Side-chain changes in a minibinder against a DUF721 domain-containing protein

A tyrosine sits amid a helical stretch of isoleucine, leucine and methionine side chains on the target, a DUF721 domain-containing protein from Marinilabiliaceae. A loop lies at one end of this site and arginines lie at the other. All structures and outcomes described here come from computational prediction, and none is a laboratory measurement.

Target sequence: MERKDAQHIKSIIKEYLSQNRDLDHKMLENRVVRSWEKVIGKTVARATTNIYVYQGTLYLSINSSVMRNELLMLKDKIMQALNEEVGHQIVTAIVIR

Starting binder, 80 residues: MEAADAFGGFQIGNGRANRFEELIDAFLSELARSDADPDEREVRRIFARVVKRFGPTDPEFSREAREFYRSFAAEFRRYR

Predicted structure:
């Protein structure tokens, strides 16, 4: 009895998040940001001075014009890698400043 | 660009994640991996352990963490 009810911990989590969709969405956005270094590498992450997600768009501030130009050519691959890492289609555009 | 090999060995110091959402993600992920389907005492213990990893930061973070836990614990009790 107790174990069968407690075996639903994943279901309880899923139900909690379904009732708290704003938190669920913010958690996914946070995962995108936390995955940046893993996806792009330490060199680019160090040059990244600001990063956030707003309405599906990843905003990046890069303090190297050479790196900025390189990243512009890789936007689609970056989006694909971030979304694969998070497991959801969350990033739909990238803006590099 | 495959950056598996660190170019120049630079360190990240500027990635900003919201610490509260990171805490919640860490807690729920660890909870979901529990082998023995935890009771409420174990759920509380997991939360305390995860909060400790984030260290004491500021009163607002601590308050938000407690408010979240009370909300989740209430939902957990509904399902026992």
């Amino acid at each position: 009895m107790e174990r069968k009810d407690a075996q639903h911990i994943k279901s309880i989590i899923k139900e909690y998040l379904s009732q708290n969709r704003d938190l669920d969405h913010k958690m996914l956005e946070n995962r995108v940001v936390r995955s940046w270094e893993k996806v792009i590498g330490k060199t680019v992450a160090r040059a990244t001075t600001n990063i956030y997600v707003y309405q599906g768009t990843l905003y990046l501030s890069i303090n190297s014009s050479v790196m900025r130009n390189e990243l512009l050519m890789l936007k689609d691959k970056i989006m694909q890698a971030l979304n694969e890492e998070v497991g959801h289609q969350i990033v739909t555009a990238i803006v590099i400043r | 660009m495959e950056a598996a090999d660190a170019f120049g060995g630079f360190q990240i110091g500027n990635g900003r994640a919201n610490r509260f959402e990171e805490l919640i993600d860490a807690f729920l992920s660890e909870l979901a991996r529990s082998d023995a389907d935890p009771d409420e005492r174990e759920v509380r213990r997991i939360f305390a352990r995860v909060v400790k990893r984030f260290g004491p930061t500021d009163p607002e973070f601590s308050r938000e963490a407690r408010e979240f836990y009370r909300s989740f614990a209430a939902e957990f009790r509904r399902y026992r």

The starting binder meets the target through helix 2, the loop after it, and helix 4. Each mutant adds one change to the current lead, the best design so far, and is compared with it.

The first mutant modeled is Phe68Trp, and it appears to impair binding severely. Binder Phe68, in helix 4, rests against target Tyr16 and Leu23, whereas the tryptophan version cannot be placed reliably on the target. The larger indole probably does not fit the space between them.

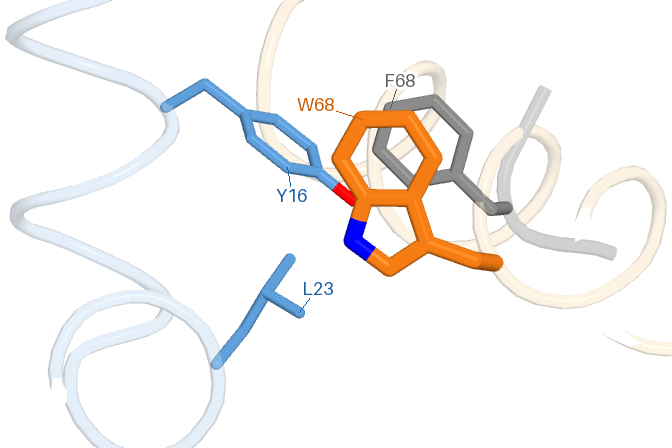
Phe68Trp beside target Tyr16 and Leu23, with the old side chain in gray, the new one in orange and target residues in blue. The close-ups each come from a single predicted structure, whose polar contacts are dashed; the discussion ignores those that don't recur across predictions.

Next to the current lead, Glu22Thr is predicted to bind better, and the change is kept. In helix 2, the glutamate lies against target Arg34, while the threonine hydrogen-bonds to target Asn30 as the binder repositions. A short hydroxyl side chain may suit this polar edge better than a long, flexible acid.

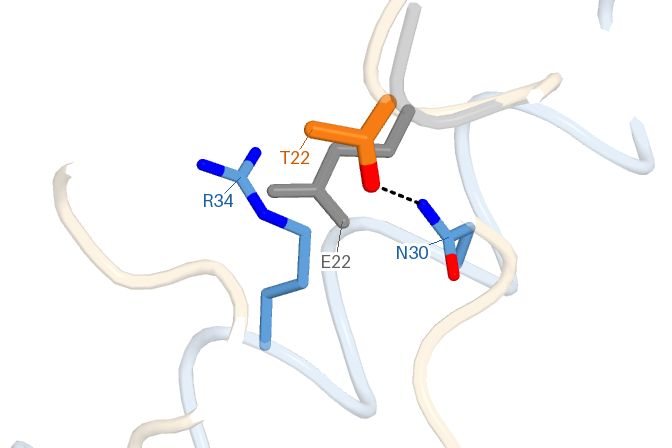
Glu22Thr with target Asn30 and Arg34.

The prediction for Phe20Leu is greatly impaired binding. Phe20, in binder helix 2, only grazes target Leu23, yet with leucine no dependable binding arrangement emerges. So marginal a contact does not explain the loss, and the ring may instead support the binder's own fold.

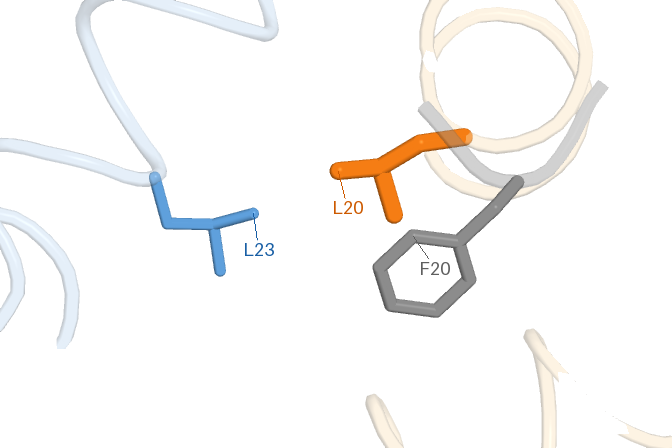
Phe20Leu with target Leu23.

For Asp37Tyr, the computed strength of binding grows, and this mutant becomes the current lead. The aspartate, in the binder loop, touches target His8 and hydrogen-bonds to the backbone of target Ile9. The tyrosine lies against target Gln7 and His8, and in the adjusted complex binder Ala36 forms a backbone-to-backbone hydrogen bond with Ile9. The broad ring and this main-chain pairing seem to outweigh the loss of the aspartate's bond and of a backbone hydrogen bond between binder Tyr79 and target His8.

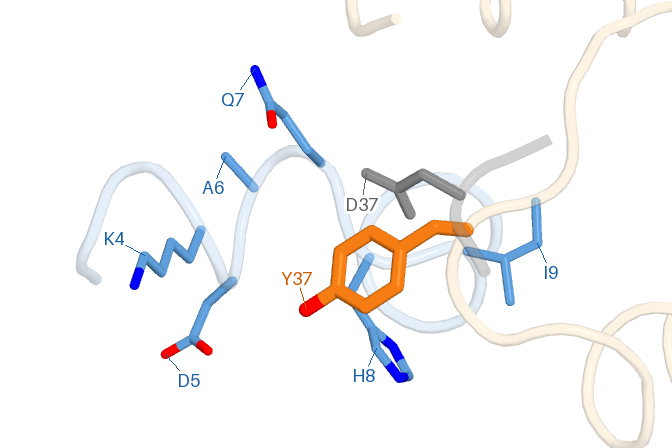
Asp37Tyr with target residues Lys4 through Ile9.

With Ala32Pro, the binder is expected to hold the target far more loosely. Ala32 contacts target Lys10 from helix 2, and the proline mutant yields no trustworthy complex. Proline lacks the amide hydrogen that a helix needs, so it likely distorts this segment.

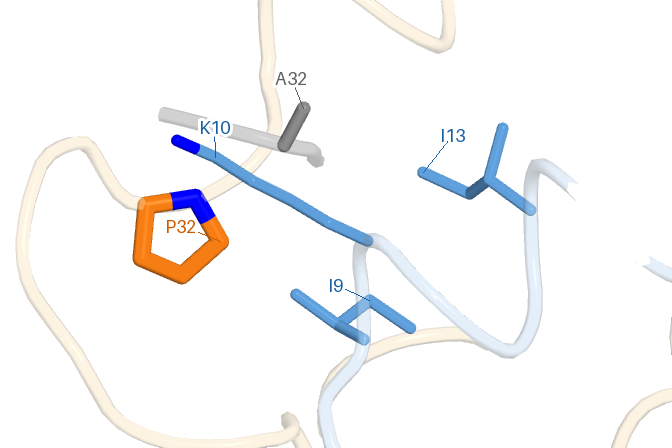
Ala32Pro with target Ile9, Lys10 and Ile13.

With Ala4Leu, the modeled binder appears to bind just as tightly, and the change is not adopted. Neither side chain makes a lasting target contact from this position in helix 1, so the added hydrophobic surface seems to go unused.

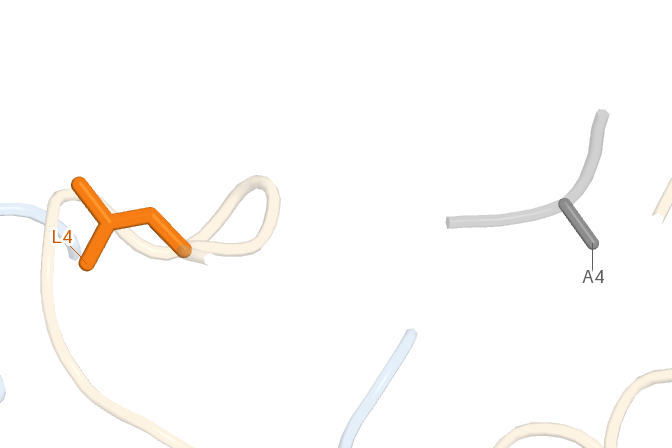
Ala4Leu, with no target residue near enough to draw.

Tyr79Asp is modeled next and appears to impair binding. The helix 4 tyrosine rests on target Ile12. Aspartate keeps that contact and both touches and hydrogen-bonds to target His8, but the binder moves. Binder Tyr37 exchanges target Gln7 for Asp5, Ile9 and Ile12, and the hydrogen bonds from binder Ala36 to target Ile9 and from binder Glu75 to target Gln19 disappear. A carboxylate may be poorly suited to a spot near the target's nonpolar Ile12 and acidic Glu15.

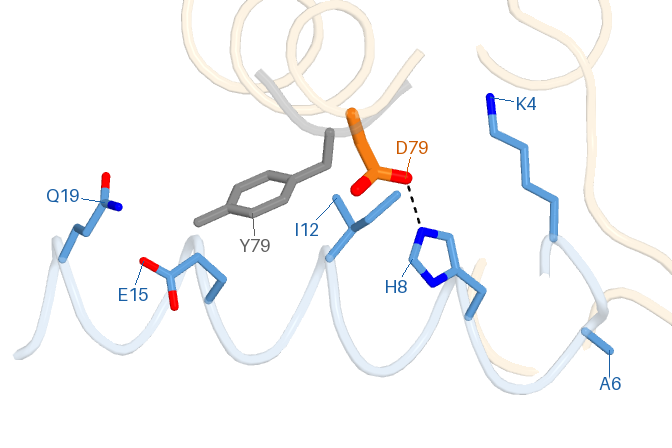
Tyr79Asp with target residues including His8, Ile12, Glu15 and Gln19.

Compared with the current lead, Phe7Leu is predicted to bind about equally well and is set aside. The helix 1 phenylalanine has no persistent target contact, while leucine reaches target Ala45, outside the main site. Binder Glu75 again loses its hydrogen bond to target Gln19, which suggests that this bond is not decisive.

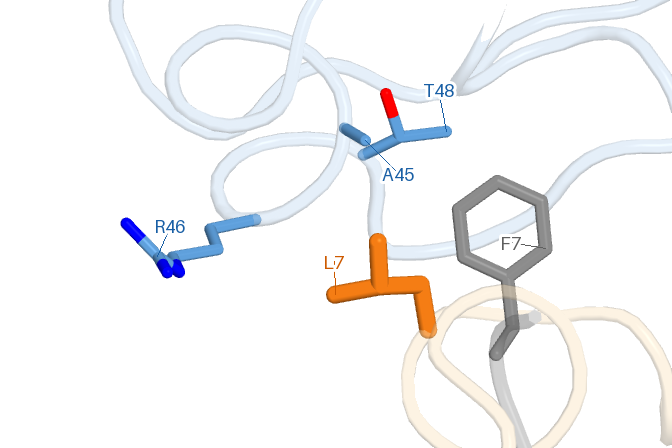
Phe7Leu with target Ala45, Arg46 and Thr48.

The computed result for Ala17Ile is impaired binding. Ala17, in helix 2, brushes target Asn30, Val33 and Arg34. Isoleucine presses against Arg34 and the binder resettles, bringing its Glu21 onto target Met27. At the far end of the site, binder Ala36 loses its backbone bond to target Ile9 and binder Tyr37 leaves target Gln7. Extra bulk at one end may lever the other out of place.

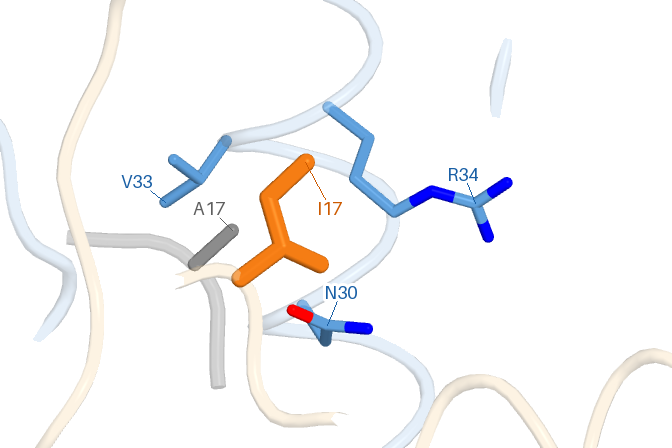
Ala17Ile with target Asn30, Val33 and Arg34.

For Glu21Tyr, the predicted strength of binding grows, and the change joins Glu22Thr and Asp37Tyr in the current lead. The helix 2 glutamate contacts target Lys26 and Asn30, and tyrosine retains these while adding target Met27. Its ring plausibly covers the methionine and the hydrocarbon stem of the lysine better than an acid can.

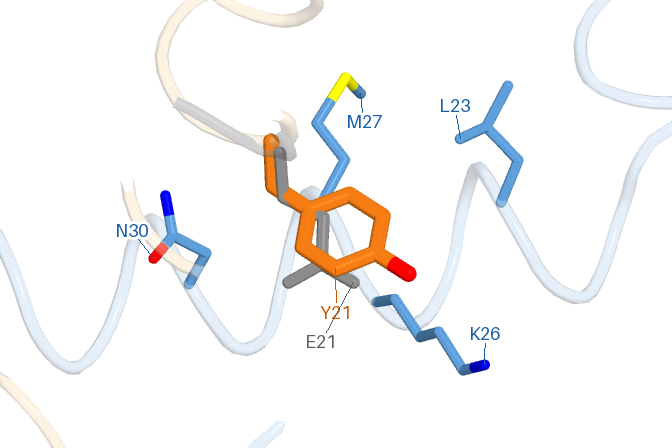
Glu21Tyr with target Leu23, Lys26, Met27 and Asn30.

The sequence containing Leu31Trp is predicted to bind much more loosely. Leu31, in helix 2, nestles against target Ile9 and Ile13, but with tryptophan the binder's placement becomes uncertain. As at binder position 68, a close hydrophobic fit apparently leaves no room for an indole.

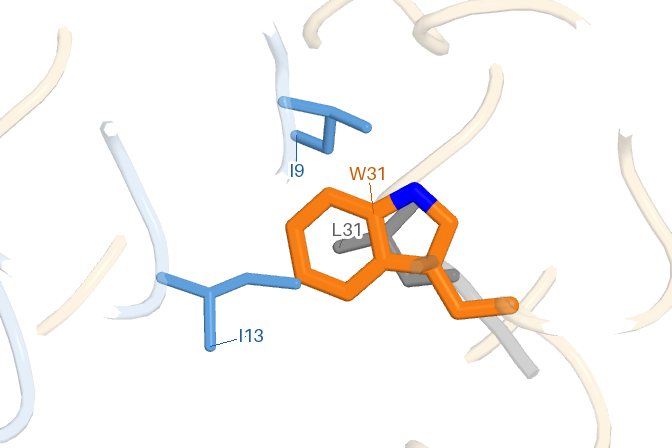
Leu31Trp with target Ile9 and Ile13.

With Ile24Trp, the modeled binder appears to bind far less tightly. Both side chains reach target Leu23 and Met27 from helix 2, but the complex rearranges. Binder Leu28 gains contact with Met27, and binder Tyr79 hydrogen-bonds to target Gln19. Meanwhile, binder Phe68 separates from target Tyr16 and Leu23, and binder Ser71 no longer rests on Tyr16. The tryptophan may act as a wedge that lifts part of helix 4 off the central tyrosine.

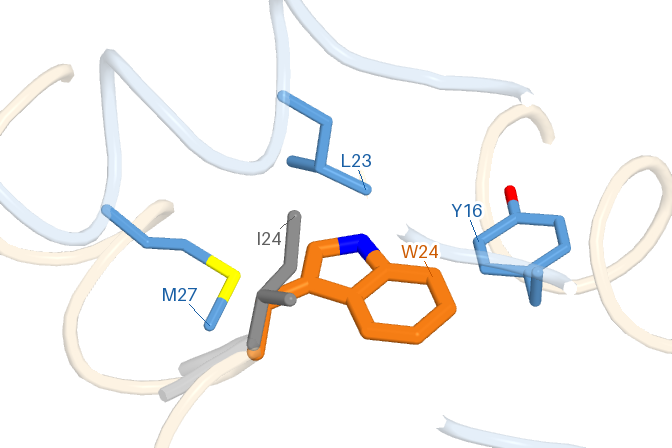
Ile24Trp with target Tyr16, Leu23 and Met27.

Ala4Leu is modeled again, now on the lead carrying Tyr21, and appears to leave binding essentially unaffected. Where alanine has no stable contact, leucine just skims target Arg34, apparently too lightly to matter. Alanine is retained.

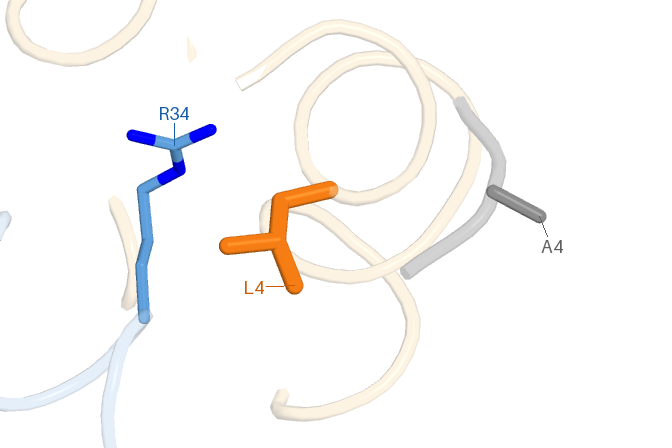
Ala4Leu with target Arg34.

Next to the current lead, Phe20Ile is expected to bind far worse. Neither residue consistently touches the target here, yet the binder shifts. Its Ala36 loses both the contact with target His8 and the backbone bond to target Ile9, and its Tyr37 parts from target Gln7. Together with Phe20Leu, this points to an indirect, structural role for the ring that these aliphatic side chains cannot fill.

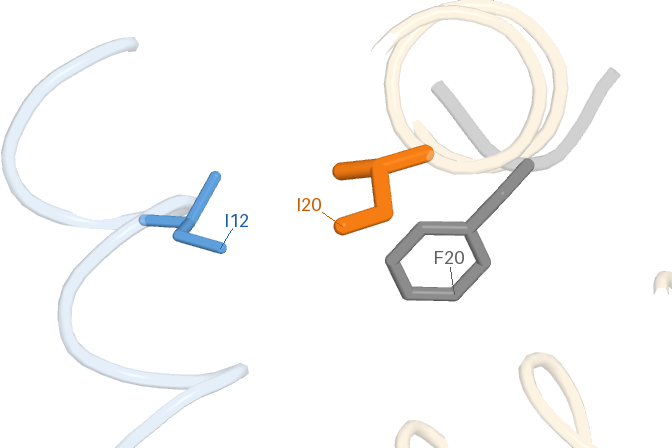
Phe20Ile with target Ile12.

The prediction for Asp5Asn is essentially unaltered binding, and the current lead stands. Neither the acid nor the amide engages the target in a sustained way from helix 1, so the charge here seems unimportant.

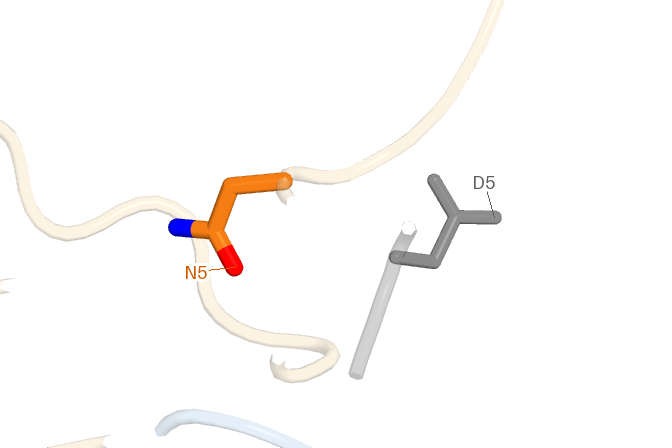
Asp5Asn, with no target residue near enough to draw.

For Tyr79Val, the computed strength of binding persists, and the change is not carried forward. In the current lead, Tyr79 touches target Gln7, Ile12 and Glu15. Valine keeps only Ile12, while a backbone hydrogen bond appears between binder Gly13 and target Ile51. Set beside Tyr79Asp, this suggests that an uncharged contact with Ile12 is enough, although the new bond could be offsetting a loss.

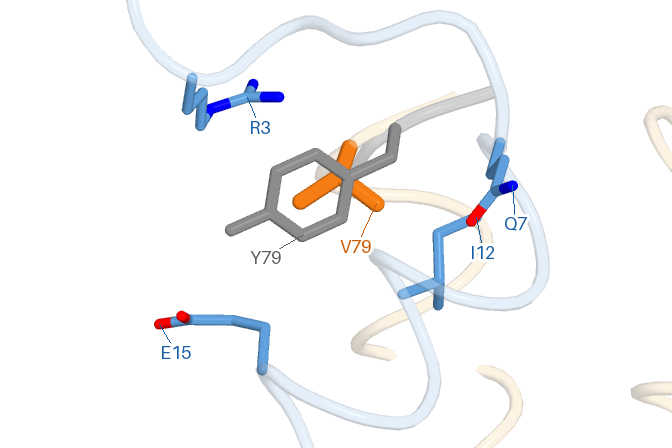
Tyr79Val with target Arg3, Gln7, Ile12 and Glu15.

The sequence containing Asp25Ala is predicted to bind more loosely. Asp25, in helix 2, lies against target Met27 and forms salt bridges with target Arg31 and Arg34. Alanine scarcely reaches Met27 and offers the arginines no countercharge, which probably accounts for the decline.

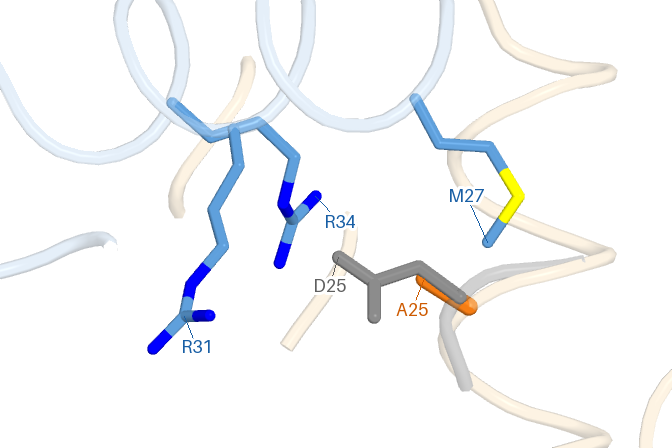
Asp25Ala with target Met27, Arg31 and Arg34.

The best design overall combines Glu21Tyr, Glu22Thr and Asp37Tyr. It is predicted to bind far better than the starting binder, and its interface is modeled with confidence.

Final binder: MEAADAFGGFQIGNGRANRFYTLIDAFLSELARSDAYPDEREVRRIFARVVKRFGPTDPEFSREAREFYRSFAAEFRRYR

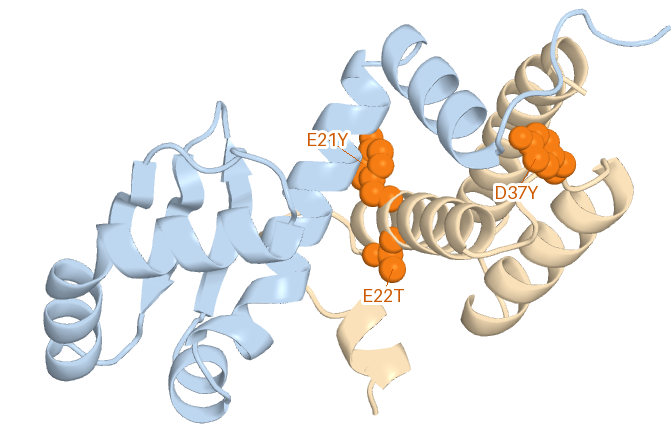
The whole final complex, with the target in pale blue, the binder in pale orange and side chains that differ from the start as orange spheres.

Against this target, the predictions favor a closely fitted hydrophobic center. Binder Ile24, Leu28 and Leu31 supply aliphatic side chains to target Ile9, Ile13, Leu17, Leu23 and Met27. From helix 4, binder Phe68, Ser71, Phe72 and Glu75 gather around target Tyr16, and binder Phe76 covers target Ile9 and Ile12. Of these binder positions, only 24, 31 and 68 are varied, and each strongly favors its original residue over tryptophan.

At the arginine end, the predictions favor an acid at binder position 25 for target Arg31 and Arg34, an aromatic ring at 21 over target Lys26 and Met27, and a small hydrogen-bonding residue at 22 for target Asn30. At the loop end, they favor tyrosine at binder position 37, backbone pairing between binder Ala36 and target Ile9, and an uncharged residue at binder position 79 against target Ile12. The changes tried in helix 1 offer no predicted gain. Those to avoid in the binder are oversized side chains in the center, added bulk at 17, loss of the ring at 20, loss of the acid at 25, proline at 32 and aspartate at 79.